Engineer: The target is a DNA-binding protein from Chromobacterium; the sequence may be one domain of it: MTYPTKCQYTVRPTLSTDEFAKAVGLRSPSIRKSYSRKGHALGIQPIKLPNGKLRWPLDKIEQLLTGAQQ
The starting antibody Fv, VH and VL, with residues numbered sequentially along each chain: VH: QVQLVESGGGLIQPGGSLRLSCAASGFPFRRFAMSWVRQAPGKGLEWVSVISTDGSTEYADSVKGRFTISRDNSKNTLYLQMNSLRAEDTAVYYCARSLPLRPALRYWGQGTLVTVSS VL: QSALTQPPSASGSPGQSVTISCTGTSSDIGGSNSVSWYQQHPGKAPKLMIYEVSYRPSGVPDRFSGSKSGNTASLTVSGLQAEDEADYYCSSSVSGTYVLVFGGGTKLTVL

Co-folded model of the target and the binder:
Amino acid sequence: MTYPTKCQYTVRPTLSTDEFAKAVGLRSPSIRKSYSRKGHALGIQPIKLPNGKLRWPLDKIEQLLTGAQQ
Amino acid sequence: QVQLVESGGGLIQPGGSLRLSCAASGFPFRRFAMSWVRQAPGKGLEWVSVISTDGSTEYADSVKGRFTISRDNSKNTLYLQMNSLRAEDTAVYYCARSLPLRPALRYWGQGTLVTVSS
Amino acid sequence: QSALTQPPSASGSPGQSVTISCTGTSSDIGGSNSVSWYQQHPGKAPKLMIYEVSYRPSGVPDRFSGSKSGNTASLTVSGLQAEDEADYYCSSSVSGTYVLVFGGGTKLTVL
């Protein structure tokens, strides 16, 4: 069996779905449901890992939370 | 626009008490950990204390038992109660907001000076 | 007392690159992804330049970069400009906590 050698995963800070939910005050199932239906949650598109887990870009979450106080 | 504005600094004698405040605006205050960091004149940065979103607290050993961090989410205000002040507590005290769920300090106030001297 | 060691000073000419080191232990640098760098101009509050070892927050120019090897983190400032003259502090935390430690600071002079 041959595994590809790659550096294709973004080396950028991300949060788990549980962490993202905590940051925005939602439940993790609500985030997962939004992703399943729309491909995003609160306008943020996650990175889907090969194991199926979602990673949510920290910079986008920070922008969302800071902009929400306008 | 994120703003953090510290107040309550001043001149105090050793053994005295002061309460610092940090008024926060431009972000949902309750969703961020908040920290105090101090800097003695001509010296480097020293982390003092943090209060997390669930209200849990941590303190530097140098201030543990004398300082109390607190927050009032209804007023978007962070506090530092400083008791039993010593000369070595003389510093500019900065209020700082973390990144979401990470300890790095993204935004800082301009600081308030505390001078502990006879 | 700082657990992270930085050189007290560094210098370079405009347009050059300068690297500032931050050496700790396996518990604060080697095993931690929470390494950050702060810039502080005289009389001003610190500004976050790098977090999570190598990521720039919005508004920080890409000539600032960070890396880590073993127990040493590095901040590299390329294309030096006069406004880069400032004090620079590294910071880290024990993984999973908000407890921070700072390095002693490095005064960067642009010649």

Analyst: Every statement about binding here is inferred from computed structures; nothing has been measured.

Engineer: The first round makes three VH mutations, R31N/E58Q/L101M, in CDR-H1, CDR-H2 and CDR-H3. What do the old residues touch, and what happens?

Analyst: R31 only grazes target K22, A23, V24 and G25, E58 has no steady contact, and L101 rests against target K22 and A23. The trio is predicted to improve binding, so it becomes the template. N31 now hydrogen-bonds to the backbone of target A23, and M101 reaches target L15, E19 and K22. Q58 is as idle as E58 was. One plausible contribution is the loss of R31's positive charge beside target K22, which is also positive, but the round can't divide the credit.

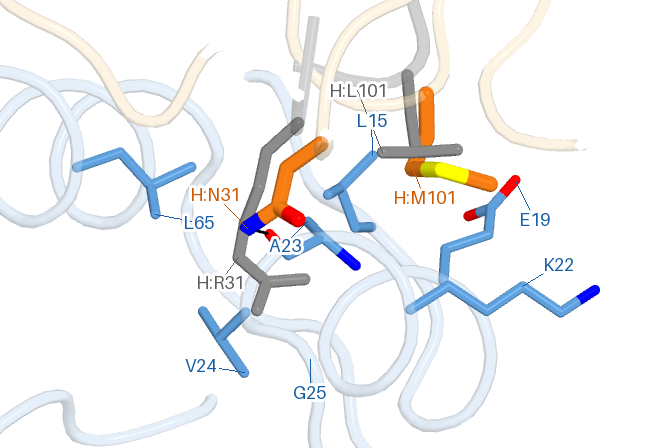
Close-up of VH L101M and R31N, old side chains gray and new ones orange, with target L15, E19, K22, A23 and L65 among the residues in blue. Throughout, dashed lines are the polar contacts of just the one model drawn; the description keeps to bonds found in a majority of the models.

Engineer: Next, VH Y107H in CDR-H3 together with VL Y55K in CDR-L2. What is at stake at those two sites?

Analyst: VH Y107 makes only slight contact with target E62. VL Y55 does more, lying against target V11 and P13. Computed binding goes down sharply, and the template stays as it was. The model finds no placement it can trust for this variant, so there are no new contacts to read. Lysine lacks the aromatic ring that tyrosine lays against P13, which may be part of the problem, though H107 could share the blame.

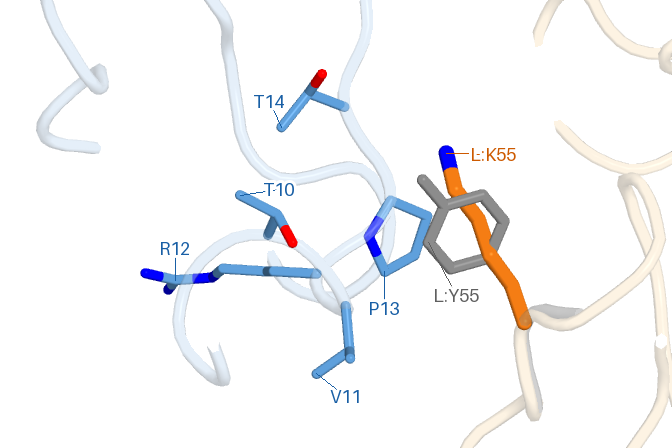
Close-up of VL Y55K laid onto the earlier design's pose, with target V11, R12 and P13 among the residues drawn.

Engineer: Then two mutations within CDR-H3, VH R102S/Y107N. What does R102 do in the template?

Analyst: It is busy. R102 forms a salt bridge with target E19 and hydrogen-bonds to the backbone of target T14, although it also sits near the like charge of target R55. Y107 still has just its light touch on target E62. The pair is predicted to be very harmful, and neither mutation is kept. Again the predicted placement is too uncertain to yield contacts. Serine carries no charge to pair with E19, a likely reason for the drop, but N107 changed at the same time.

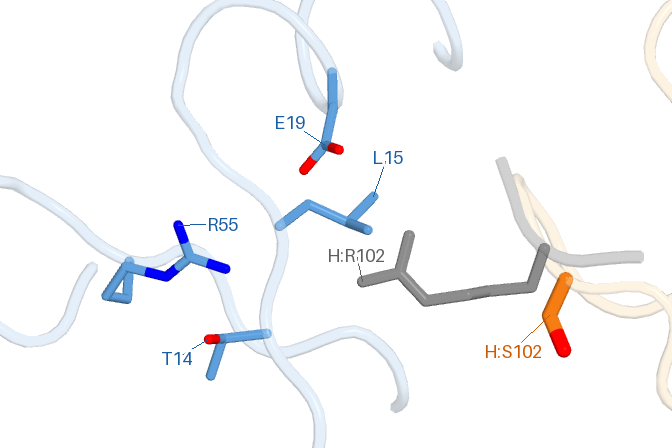
Close-up of VH R102S, with target T14, L15, E19 and R55 drawn.

Engineer: Now VH P28G in CDR-H1 with VL Y55L in CDR-L2.

Analyst: P28 covers target L65, while VL Y55 lies against target V11 and P13. Together the mutations are predicted to impair binding badly, and the template is unchanged. No dependable arrangement emerges for the new residues. Glycine has no side chain with which to cover L65, which probably hurts. L55 is hydrophobic but not aromatic, and its share of the loss can't be separated out.

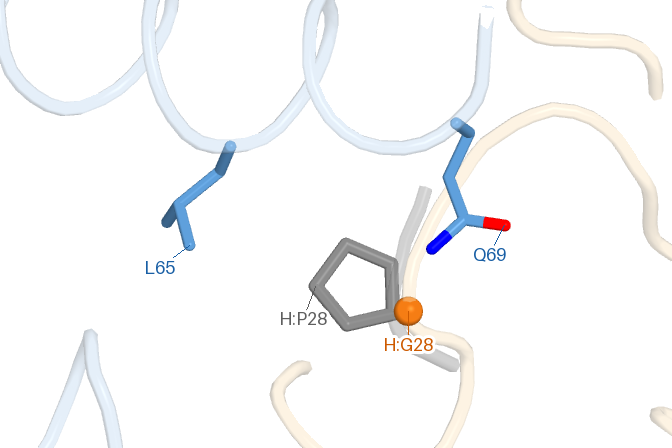
Close-up of VH P28G laid onto the earlier design's pose, with target L65 and Q69 drawn.

Engineer: The following round pairs VH F29I, in CDR-H1, with VL Y55H. What do F29 and Y55 contribute beforehand?

Analyst: F29 has no steady contact with the target, and Y55 has its usual place against V11 and P13. Computed binding goes up, and both mutations enter the template. H55 keeps the contact with V11 and P13 and adds a hydrogen bond to the backbone of V11. I29 touches nothing steadily. Elsewhere, VH F27 and P28 now rest on target T66, P28 giving up L65, and N31 moves its hydrogen bond from the backbone of A23 to that of L65. VL Y51 loses its contact with target L58. Histidine is both aromatic and polar, which may be why it suits this spot, but F29I could have helped too.

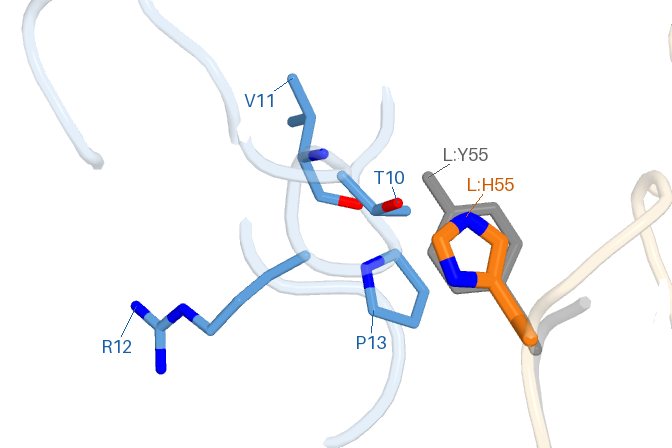
Close-up of VL Y55H, with target T10, V11, R12 and P13 drawn.

Engineer: Next comes VH N31S/R97L, one mutation in CDR-H1 and one in CDR-H3.

Analyst: N31 hydrogen-bonds to the backbone of target L65 and lies against that residue, and R97 holds a salt bridge with target E62. This pair is predicted to impair binding, so the template stands. S31 merely brushes target A23 and L65, and L97 finds no steady contact. R106 picks up a salt bridge with E62, yet that doesn't rescue the prediction. The likeliest reading is that leucine, being uncharged, can't replace R97's attraction to E62, with the smaller S31 perhaps adding to the loss.

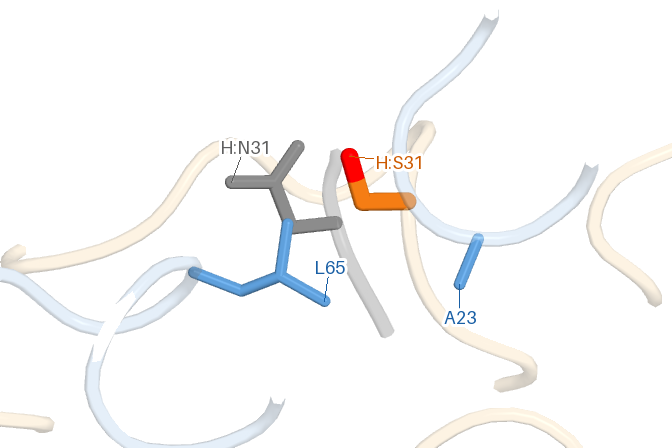
Close-up of VH N31S, with target A23 and L65 drawn.

Engineer: What about VH N31R/M101Q?

Analyst: N31 has the L65 contacts just described, and M101 sits among target L15, E19, K22 and A23. Computed binding falls a long way, and the template is kept. The model can't place the variant reliably. Glutamine is more polar than methionine and so probably fits less well beside L15 and A23. R31 returns in the same round, however, so the fault can't be pinned on one site.

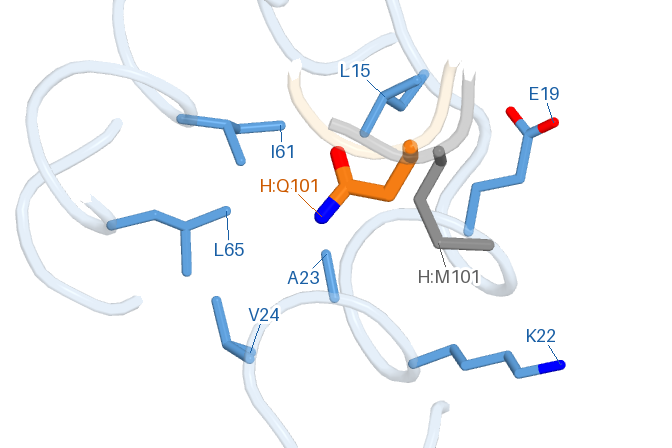
Close-up of VH M101Q laid onto the earlier design's pose, with target L15, E19, K22 and A23 among the residues drawn.

Engineer: The next round has three VH mutations: F32L in CDR-H1, and R97E and P100I in CDR-H3.

Analyst: All three old residues are engaged. F32 covers target L65 and T66, R97 pairs with target E62, and P100 rests on target L58, E62 and L65. The combination is predicted to be severely harmful, and the template doesn't change. No trustworthy contacts come out of the model. R97E would put a negative charge where the arginine faced the negative E62, a probable source of repulsion, but the other two mutations remain possible culprits.

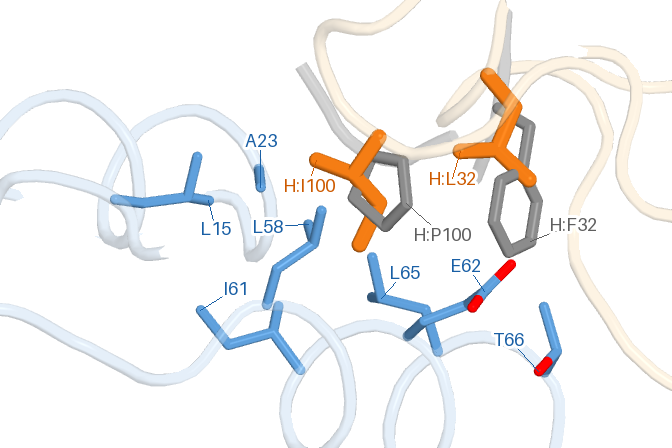
Close-up of VH P100I and F32L, with target L58, I61, E62, L65 and T66 among the residues drawn.

Engineer: Then VH M101K/Y107K, both in CDR-H3.

Analyst: M101 still nestles among L15, E19, K22 and A23 of the target, and Y107 lightly meets E62. The double mutation is predicted to impair binding heavily; the template carries on without it. Neither lysine can be placed with confidence. At 101, a positive charge would arrive close to target K22, which is likely unfavorable even with E19 nearby. What K107 does by itself is unknown.

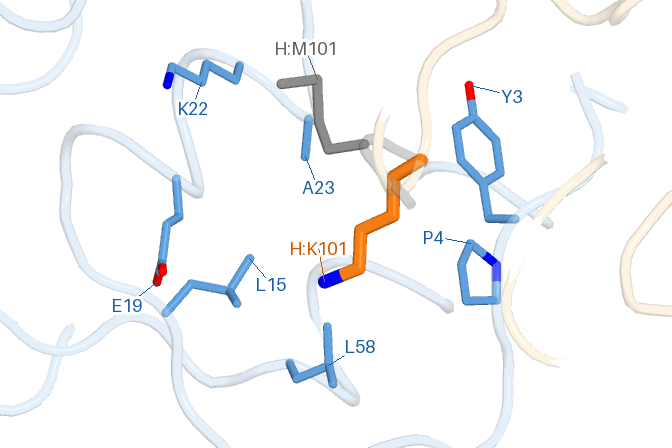
Close-up of VH M101K, with target L15, E19, K22 and A23 among the residues drawn.

Engineer: Now VH T53H in CDR-H2 with VL H55Y, which restores the starting residue at 55.

Analyst: T53 has no steady contact. VL H55 hydrogen-bonds to the backbone of target V11 and lies against V11 and P13. The swap is predicted to be helpful, and both mutations join the template. H53 now hydrogen-bonds to the backbone of target K22, Y55 rests on target R12 and P13, and VL Y51 regains target L58. The larger, polar histidine at 53 probably supplies a contact that threonine lacked, though H55Y came with it.

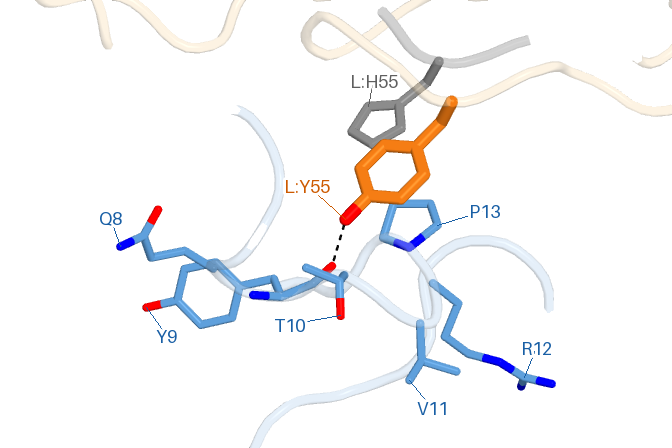
Close-up of VL H55Y, with target V11, R12 and P13 among the residues drawn.

Engineer: The next three are VH L99Y/P100V, in CDR-H3, and VL Y51R, in the framework.

Analyst: The old residues converge on target L58: L99 covers it, P100 touches it along with E62 and L65, and Y51 touches it along with P13. Computed binding drops steeply, and the template remains. Y99 now lies on E62, V100 on E62, L65 and T66, and R51 makes a salt bridge with E62. None of the three still covers L58, so lost hydrophobic contact there may outweigh the new charge pair.

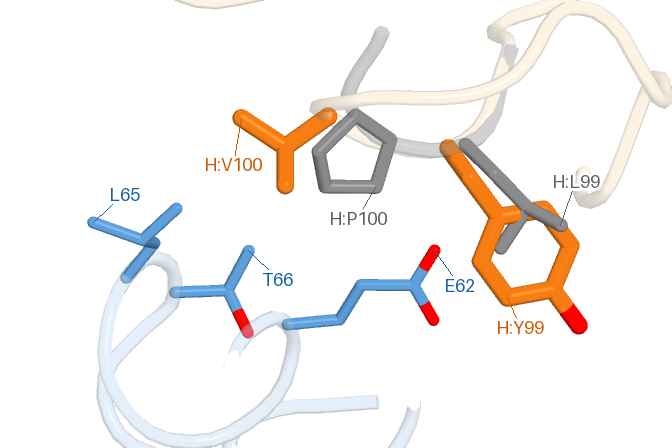
Close-up of VH P100V and L99Y, with the old binder laid onto the new pose and target E62, L65 and T66 drawn.

Engineer: And VH F27L/L99R, in CDR-H1 and CDR-H3?

Analyst: F27 rests on target T66 and L99 on target L58. The pair is predicted to be strongly harmful, so it is dropped. R99 keeps L58 and gains salt bridges with target D59 and E62, while L27 just skims T66. But the whole pose shifts: N31 loses its bond to the L65 backbone, H53 its bond to the K22 backbone, and F32 its contact with T66. The new charge pairs seemingly don't make up for those losses.

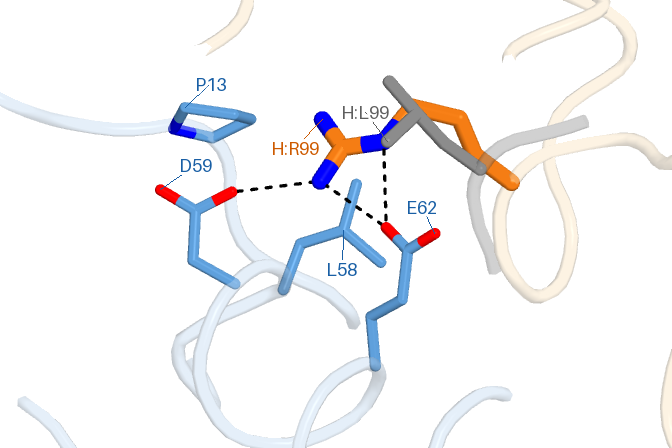
Close-up of VH L99R, with target P13, L58, D59 and E62 drawn.

Engineer: What do VH G26I, in CDR-H1, and VL Y51Q do?

Analyst: G26 has a fleeting contact with target T66, and Y51 lies against P13 and L58. The pair is predicted to be harmless: computed binding is about the same, and the template isn't replaced. I26 touches T66 as lightly as glycine did, and Q51 has only faint contact with P13 and L58. N31 gains a hydrogen bond to the backbone of target A68, which may offset the weaker contact at 51.

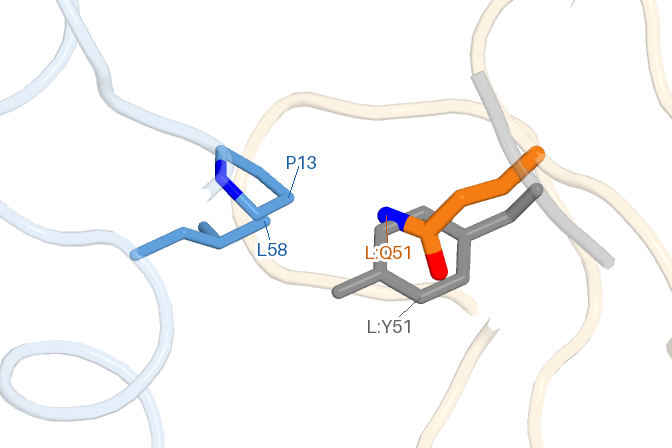
Close-up of VL Y51Q, with target P13 and L58 drawn.

Engineer: Two neighbors in CDR-L2 next, VL S54T/Y55K.

Analyst: S54 has no steady contact, while Y55 covers target R12 and P13. The mutations are predicted to be very harmful, and the template holds. The model offers no reliable placement. K55 would bring a positive charge toward R12, also positive, and would lack the tyrosine ring; S54T is the smaller change but isn't tested alone.

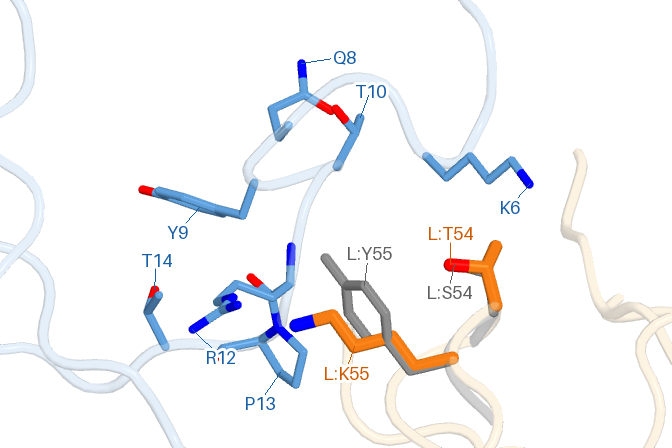
Close-up of VL Y55K and S54T laid onto the earlier design's pose, with target R12 and P13 among the residues drawn.

Engineer: And VH H53T/M101G?

Analyst: H53 hydrogen-bonds to the backbone of target K22, and M101 fills its place among L15, E19, K22 and A23. Computed binding goes down, and the template is retained. T53 scarcely meets K22, and G101 has only slight contact with L15 and A23. R102 now leans on L15, while VL Y51 loses L58. Glycine's missing side chain probably accounts for some of the loss, and the return to threonine may add to it.

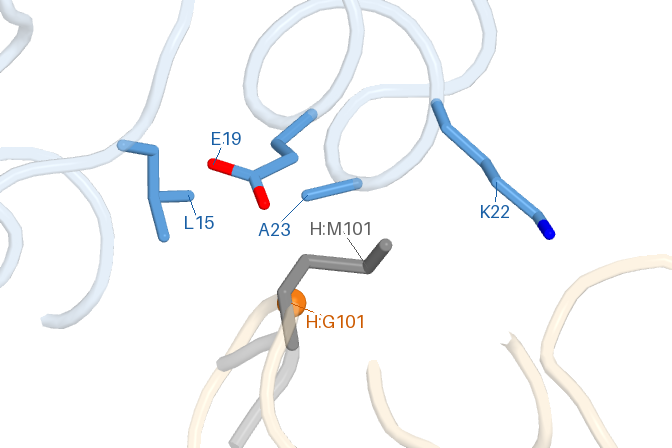
Close-up of VH M101G, with target L15, E19, K22 and A23 drawn.

Engineer: So which design ends up best, and how does it compare with the start?

Analyst: The best is the template set by VH T53H with VL H55Y. It differs from the start by VH R31N, F29I, T53H, E58Q and L101M, and its predicted binding is far better. Its sequence: VH: QVQLVESGGGLIQPGGSLRLSCAASGFPIRNFAMSWVRQAPGKGLEWVSVISHDGSTQYADSVKGRFTISRDNSKNTLYLQMNSLRAEDTAVYYCARSLPMRPALRYWGQGTLVTVSS VL: QSALTQPPSASGSPGQSVTISCTGTSSDIGGSNSVSWYQQHPGKAPKLMIYEVSYRPSGVPDRFSGSKSGNTASLTVSGLQAEDEADYYCSSSVSGTYVLVFGGGTKLTVL

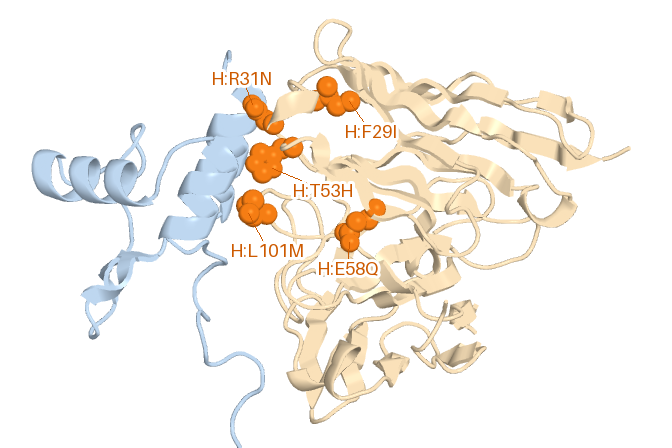
The whole final complex, target pale blue and binder pale orange, with the side chains that differ from the start as orange spheres.

Engineer: What does this target want from a binder?

Analyst: The predictions favor positive charge facing its acidic residues. VH R102 pairs with E19 and R97 with E62, and every round that removes either arginine is predicted to do worse. More charge isn't automatically better, though: arginine at VH 99 or VL 51 finds acidic partners in rounds that still fall far.

Around L58 and L65 they favor hydrophobic cover, from VH L99, P100 and F32 and from VL Y51, with VH F27 and P28 resting on T66. Position 51 has some latitude, since glutamine appears in a neutral round. At VH 101 the choice is methionine, lying among L15, E19, K22 and A23; glutamine, lysine and glycine all appear in losing rounds.

Small polar contacts matter as well. Asparagine at VH 31 and histidine at VH 53 reach the target's backbone, and rounds that replace them lose ground. VL 55 favors an aromatic side chain over R12 and P13: tyrosine and histidine both appear in winning rounds, lysine and leucine only in losing ones.

The things to avoid are a negative charge facing E62, a lysine at VL 55 or VH 101, and the loss of side chains that cover L58 or L65. VH Y107 also seems best left alone, although its slight contact doesn't explain why. Because every round combined mutations, these are leanings for each position, not isolated effects.